Side-chain replacements in an antibody Fv against a DUF2007 protein

The starting design is an antibody Fv modelled against a DUF2007 domain-containing protein from Actinomycetota.

Target: MTTAEWQVLTALPHTIAVLLCGALRAEGLRAELERDALGVVYGLNSGGHATRVLVHPDDARPAFELLAELETPV

Starting design: VH: QVQLVQSGGGLVQPGGSLRVSCAASGFTFSDYAMDWVRQAPGKGFEWVGRSVDTGDEVTTEYAASVRGRFTISRHTSEDLLYLELNTVKTEDTAVYFCARKLRRQKPGDPLRRGFDIWGQGTMVTVSS VL: DIQMTQSPSSVSASVGDRVIITCRASQGIRTYLAWYQQKPGRAPRLLIYDASTLHSGVPSRFSGRGSGTEFTLTINSLQPEDFATYYCQQGRLFLITFGGGTKVEIK

Backbone model:
């Protein structure tokens, strides 16, 4: 299975997407980043959701749970 | 022989800089998040920061008390982790530990939180 | 931030006693709680993770319970080598915090 078949967890500004991907991988979840091709080529960040965080389908449930934890105030 | 061996540390004046090193062996270093945790003399523990290898880059996260002053760097091919302490304050005086974060072992296992392997600790003393 | 309150701060006990150490979280942390043992001048040793899972090589006299905000570490039959300070650690997300510690002294 290639990352092209992985599930989009969310899309975020690139610097935040990198941190989320790191948090997922720290838990042993399979995660990758996918940048908008235009943003990569021209160095542009289209809107606030320029980078997608992809997760392996089998890891989607715990990945969504982790994302929900990050969005909940503590 | 899974282990973390630390080096560096010592005495530094307020405002100065110092580097602590952590060498990993016996496990696939790139698979694990690696953290720094410190313990002031006679006190409990304070988490300092984390590094994760995402393949193309290393991500880092820091406690608010050290953000902007400390830098974690990770040389994955050499199994090395560094903590650079800059603009140090007396409250940075502590034993600094590197620690390996637990991770799940296979898909479907529950998530695991905690640190299963610790370095021996490195004393950093900030004093004029 | 999630504060961890440990009690008692110290306990004196005899070999063979049952010792119970409590951690309270200021907010719910599900079961993301670890326990560590530390002897003077040494690195901490992981005892329990996920609130109740015994780490490899840890004697079965150690056990952990709890979820949410209330957690306990129990040493069922205190041994001379158990003289140490014990710490809890919550691992919810990036915000890792530790309890203040419980020093176990042999009477």

Numbering is sequential along each chain. Binder residues carry VH or VL; all others are the target's. VH lies along the helix from Val18 to Glu27, with CDR-H3 reaching over the following loop, while CDR-L3 meets Ala23, Glu69, Leu70 and Val74. However plausible, all structures and binding effects here are computed, not measured. Each variant is made from, and compared with, the best so far, called the working design.

1. VH Thr59, in CDR-H2, rests against Val18. Is VH T59D a predicted gain, loss or neutral change for binding? A loss. The variant cannot be placed reliably on the target. Aspartate probably suits this spot poorly because it removes a methyl group and sets a charge beside a hydrophobic side chain.

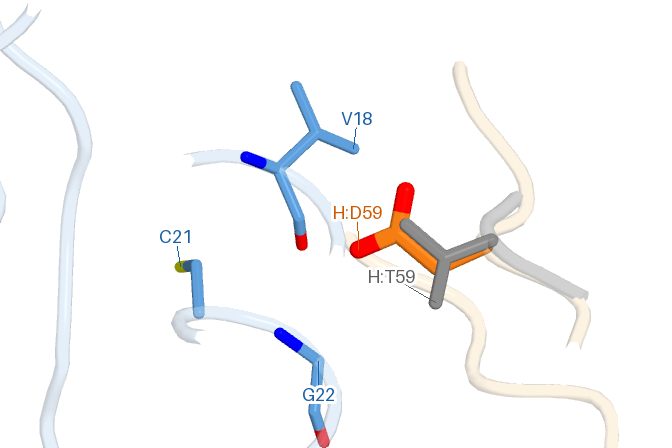
VH T59D overlaid on the earlier design's pose near Val18, Cys21 and Gly22, with the old side chain gray, the new one orange and target residues blue. In every panel, a dashed line is a polar contact in that particular model; the text goes by what most predictions agree on, which may be fewer bonds.

2. VH Val52 lies against Gly22 and Ala26, and VL Leu95 against Val74. Would you expect VH V52I/VL L95P to loosen the binder's hold? Yes, the predicted hold is far looser. No dependable pose emerges. Isoleucine may crowd a close approach to the helix, or proline may distort CDR-L3; the pair does not tell us which.

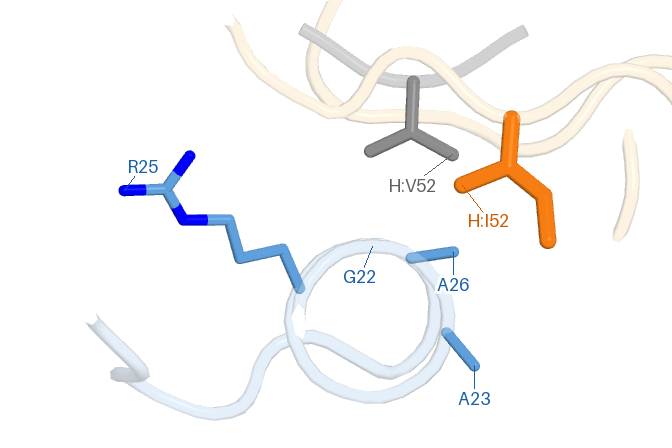
VH V52I beside Gly22, Ala23, Arg25 and Ala26.

3. VH Ala33, in CDR-H1, touches Ala26, and VH Pro107, in CDR-H3, leans on Arg30. What is the expected effect of VH A33M/P107E? It is expected to diminish binding. The pose becomes uncertain, so there is no evidence that the glutamate pairs with Arg30. Methionine may be too long for the gap, or the loop may miss proline's rigidity.

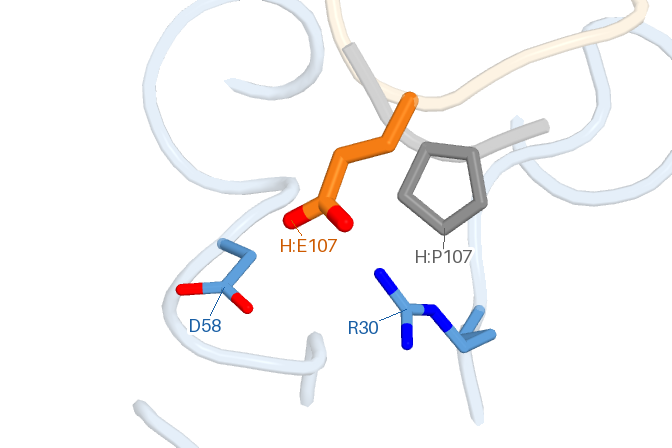
VH P107E with Arg30 and Asp58.

4. VH Arg104 covers Gly28 and Leu29, hydrogen-bonds to the Gly28 backbone and forms a salt bridge with Asp59, though it lies near the like-charged Arg30. VL Leu93 contacts Glu69 and Leu70. Suppose VH R104L/VL L93R were present: would the modelled binder be poorer? No, about as good as before, and the working design stays. VH Leu104 touches Gly28 and makes a backbone-to-backbone hydrogen bond with Glu27, while VL Arg93 bonds to the Thr72 backbone. These bonds and relief from repulsion may offset the lost salt bridge and lost packing on Leu29, Arg30 and Leu70.

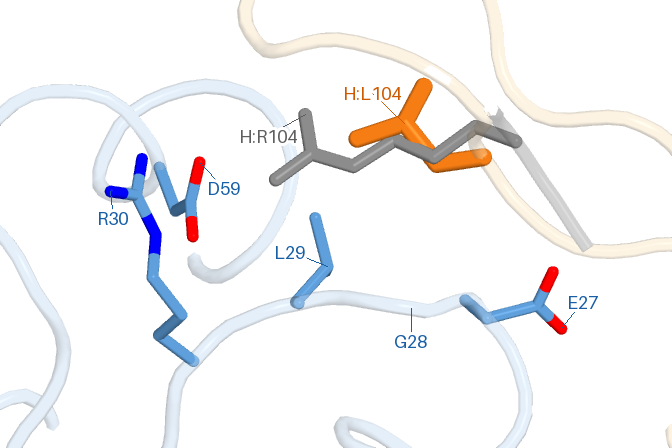
VH R104L with target residues Glu27 through Arg30 and Asp59.

5. VH Lys101, in CDR-H3, lies on Ala26, hydrogen-bonds to its backbone and forms a salt bridge with Glu27. Does VH K101L leave the target more firmly bound in the prediction? No, less firmly. The variant has no trustworthy pose. Leucine offers neither a charge nor a side-chain hydrogen bond, so it probably leaves the polar groups at this helix end unsatisfied.

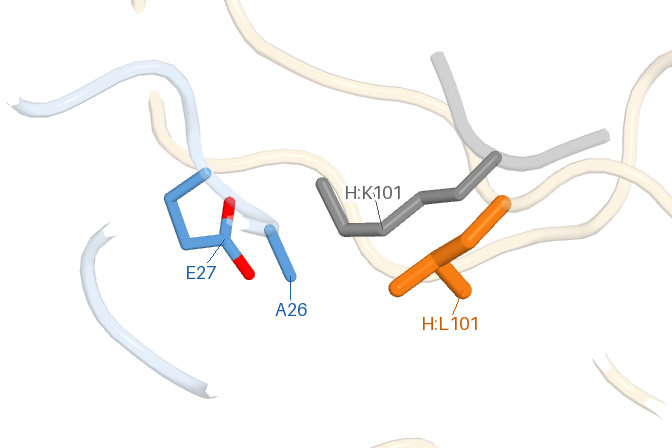
VH K101L next to Ala26 and Glu27.

6. VH Arg113 presses against Glu27 and forms a salt bridge with it, while VL Leu93 contacts Glu69 and Leu70. True or false: VH R113H/VL L93Y weakens predicted binding. True. Its placement is unresolved. Histidine, shorter and mostly uncharged, is a doubtful substitute beside Glu27, but tyrosine's bulk could also be responsible.

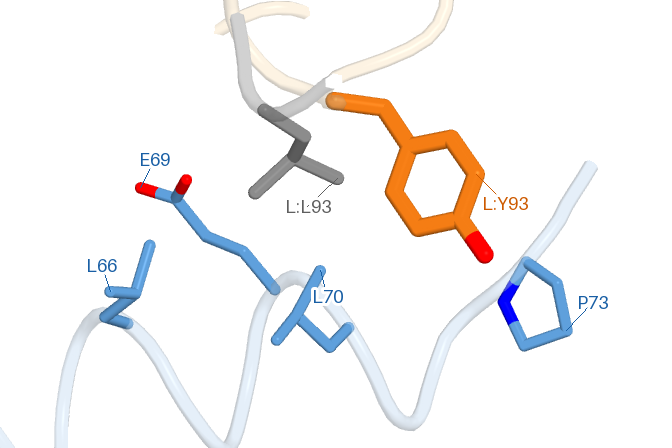
VL L93Y among Leu66, Glu69, Leu70 and Pro73.

7. VH Ala33 touches Ala26, and VL Arg30, in CDR-L1, only grazes Glu69. Does VH A33Y/VL R30N count as a predicted gain, loss or neutral change? A large loss. No convincing complex is found. Both larger residues tried at VH 33 occur in losing variants, which suggests limited room, although neither is tested alone. Removing a positive charge near Glu69 may also matter.

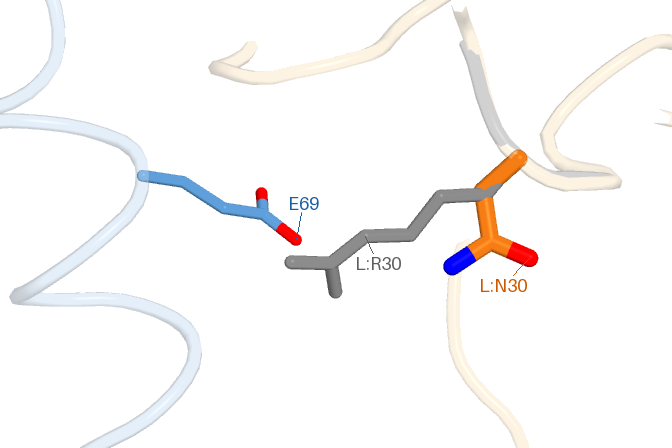
VL R30N overlaid on the earlier design's pose, near Glu69.

8. VH Lys101 still engages Ala26 and pairs with Glu27. Would you expect VH K101Y to loosen the hold? No, it is predicted to tighten it, and this variant becomes the working design. Tyrosine lies across both residues and hydrogen-bonds to Glu27. VH Arg104 adds a backbone bond to Glu27, while VH Pro107 leaves Arg30. Taken with the leucine result, this suggests that the position needs reach and a hydrogen-bond donor more than a charge, with the ring supplying extra packing.

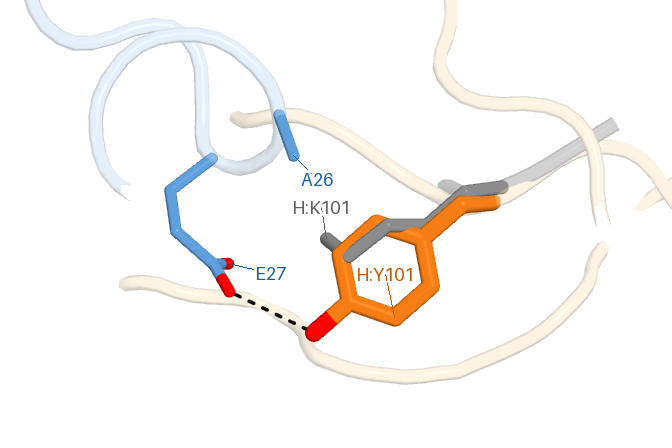
VH K101Y next to Ala26 and Glu27.

9. In the new working design, VH Thr54 of CDR-H2 makes a backbone hydrogen bond to Arg25. What effect on binding is expected from VH T54V? An enhancement, and the replacement is carried forward. Valine settles against Val18 and Cys21. Exchanging a hydroxyl for a methyl keeps nearly the same size and probably better matches this nonpolar patch.

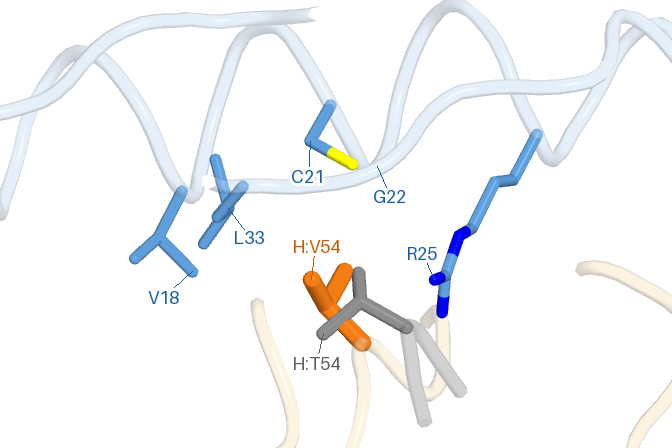
VH T54V with Val18, Cys21, Gly22, Arg25 and Leu33.

10. VH Gly55, in CDR-H2, only brushes Arg25. Suppose VH G55E were present: would predicted binding be poorer? No, about the same, and the replacement is not kept. Glutamate reaches the strand residue Leu33, resting on it and hydrogen-bonding to its backbone, but also approaches Glu32. Repulsion between the acids may cancel the benefit.

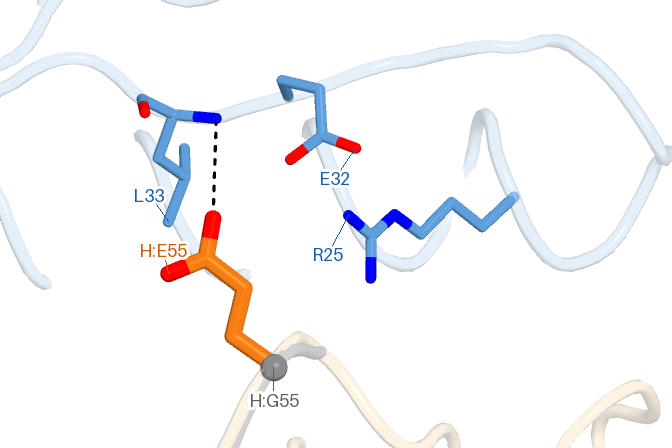
VH G55E near Arg25, Glu32 and Leu33.

11. VH Arg103 lies over Glu27 and Gly28. VL Arg92, in CDR-L3, rests on Glu69, forms a salt bridge with it and hydrogen-bonds to the backbones of Glu69 and Thr72. Does VH R103Y/VL R92E leave the target more firmly bound in the model? No, far less firmly. The tyrosine keeps the old packing, but VL Glu92 loses those polar bonds, touches Val74 and faces Glu69 with like charge. The salt bridge from VL Arg30 to Glu65 also disappears. Charge reversal beside this acidic helix is the likelier cause, though it is not isolated.

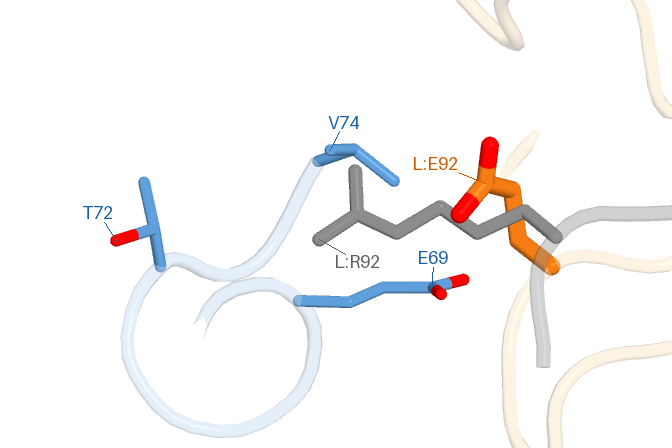
VL R92E with Glu69, Thr72 and Val74.

12. VH Val52 sits against Gly22, while VH Tyr101 covers Ala26 and bonds to Glu27. True or false: VH V52I/Y101S makes the predicted binder weaker. True, much weaker. The pose is no longer well defined. Serine has a hydroxyl but probably lacks the reach and surface to replace tyrosine. VH V52I again appears in a large loss, which casts suspicion on it without separating its effect.

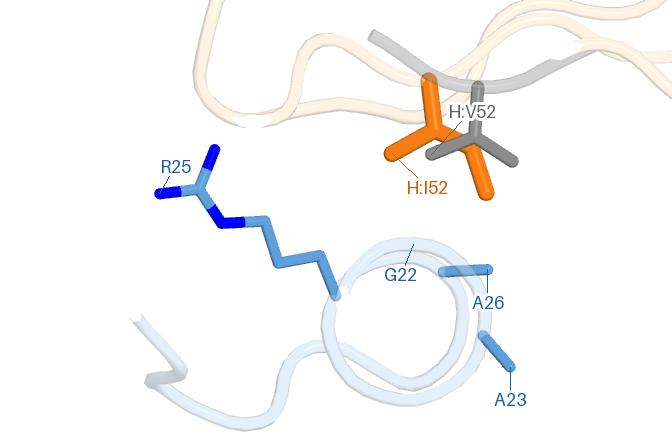
VH V52I beside Gly22, Ala23, Arg25 and Ala26.

13. VH Asp53, in CDR-H2, makes only glancing contact with Arg25. Is VH D53F a predicted gain, loss or neutral change? Neutral, so the aspartate stays. The new residue bonds to Arg25 through its own backbone, and the ring finds no partner. VH Val52 gains contact with Ala26, while VH Val54 loses Val18 and VL Arg92 loses its salt bridge to Glu69. This side chain seems to contribute little directly.

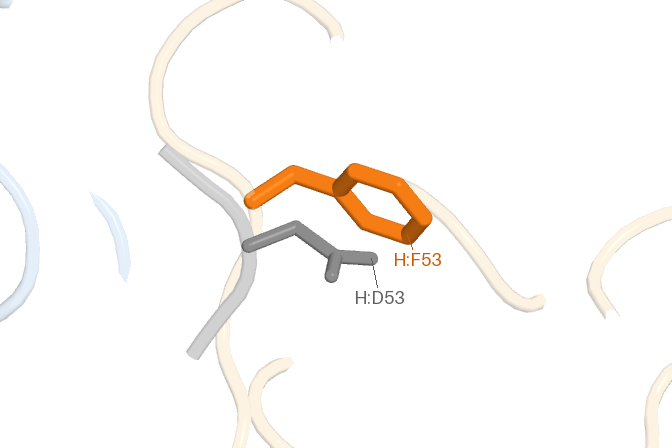
VH D53F, with no target residue close enough to be drawn.

14. VH Val54 nestles against Val18 and Cys21. Would you expect VH V54W to loosen the hold? Yes, the computed hold is much looser. Tryptophan touches Val18, Arg25 and Leu33 but gives up Cys21. Further away, VH Arg104 loses its contacts with Gly28, and VL Arg92 its salt bridge. The large ring probably shifts the whole Fv, so hydrophobicity seems useful here only in a compact form.

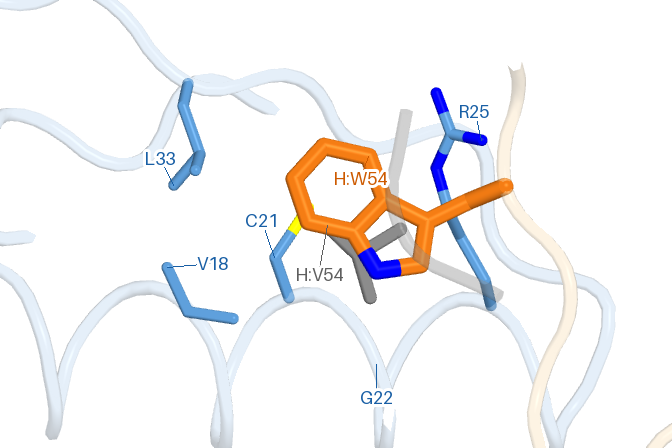
VH V54W with Val18, Cys21, Gly22, Arg25 and Leu33.

15. VH Leu102, in CDR-H3, scarcely meets Ala26. What is the expected effect of VH L102I? It is expected to diminish binding. Isoleucine merely skims Ala26 and Glu27, so the contacts do not explain the loss. Branching nearer the backbone may disturb the loop's shape.

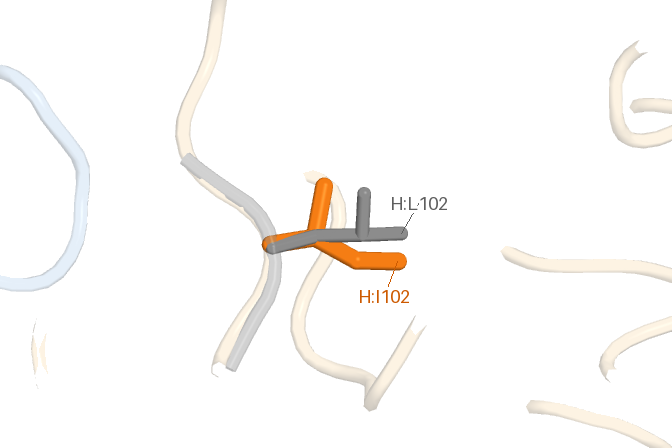
VH L102I, with no target residue close enough to be drawn.

16. VL Tyr32, in CDR-L1, has no lasting target contact. VL Leu93 now touches Ala23, Leu66 and Leu70, and its backbone bonds to Glu69. Suppose VL Y32P/L93V were present: would the modelled binder be poorer? No, better, and both replacements join the working design. Proline makes no steady contact either, while valine keeps the backbone bond and Leu70. VL Arg92 gains Val74, but it and VL Arg30 lose their salt bridges. The contacts give no clear explanation; the smaller residues may let the loops seat better, and neither can be credited alone.

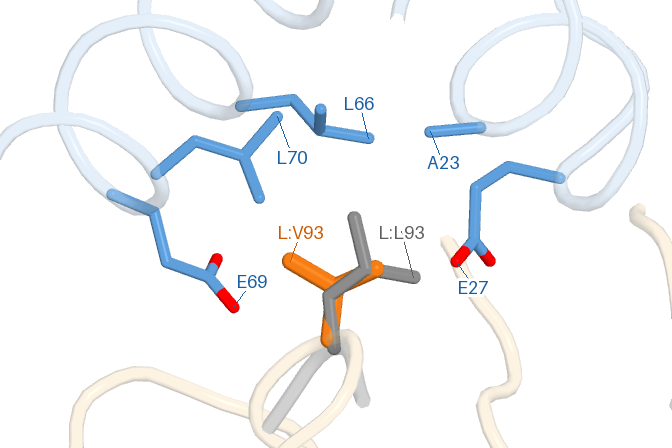
VL L93V among Ala23, Glu27, Leu66, Glu69 and Leu70.

17. VH Arg104 bonds to the backbones of Glu27 and Gly28, rests on Gly28 and Leu29, and pairs with Asp59 near Arg30. VH Arg113 forms salt bridges with Glu27 and Glu69. Does VH R104N/R113H leave the target more firmly bound in the prediction? No, far less firmly. No reliable pose remains. Both replacements shorten a side chain and remove charge facing target acids. Since VH 104 accepts leucine in variant 4 and VH R113H also occurs in losing variant 6, the histidine is the stronger suspect, though never tested alone.

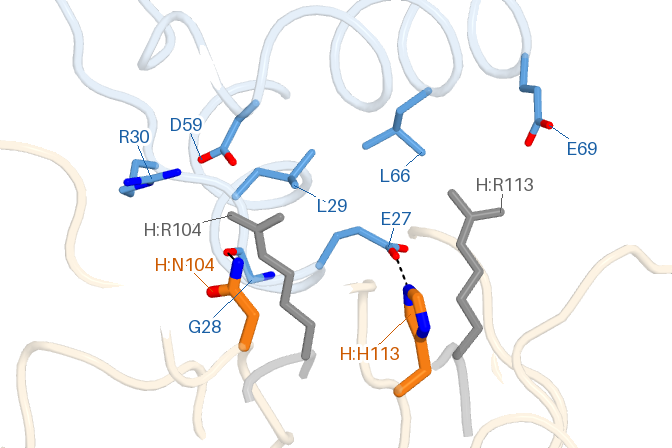
VH R104N/R113H with target residues Glu27 through Arg30, Asp59, Leu66 and Glu69.

The best design overall is variant 16, carrying VH T54V/K101Y and VL Y32P/L93V. Its interface is modelled with confidence, and its predicted binding is far better than that of the starting design.

Final design: VH: QVQLVQSGGGLVQPGGSLRVSCAASGFTFSDYAMDWVRQAPGKGFEWVGRSVDVGDEVTTEYAASVRGRFTISRHTSEDLLYLELNTVKTEDTAVYFCARYLRRQKPGDPLRRGFDIWGQGTMVTVSS VL: DIQMTQSPSSVSASVGDRVIITCRASQGIRTPLAWYQQKPGRAPRLLIYDASTLHSGVPSRFSGRGSGTEFTLTINSLQPEDFATYYCQQGRVFLITFGGGTKVEIK

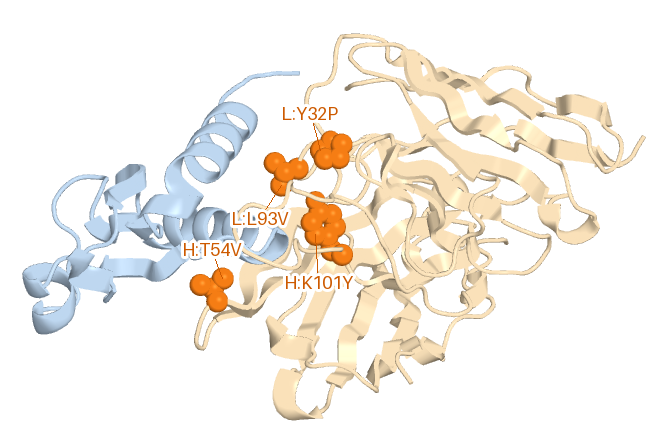
The whole final complex, with the target pale blue, the binder pale orange and side chains that differ from the start as orange spheres.

Against this target, the predictions favor compact, uncharged side chains along the helix from Val18 to Ala26: valine at VH 54, threonine at VH 59 and, on evidence from paired replacements, alanine at VH 33 and valine at VH 52. At Glu27 they favor tyrosine at VH 101, which both packs and hydrogen-bonds, supported by arginine at VH 113. VH Arg104 grips the following loop and Asp59, although it may be replaceable. On the other side, VL Arg92 bonds to the backbone at Glu69 and Thr72, while hydrophobic VL Val93, Phe94 and Leu95 cover Leu70, Ala23 and Val74, in a design that also has VL Pro32.

The predictions argue against bulk at VH 54, leucine at VH 101, isoleucine at VH 102, and acids facing Val18 or, less certainly, Glu69. New contacts at VH 53 and 55 bring no clear benefit. A close fit and well-matched polar groups appear to matter more than simply touching more of the target.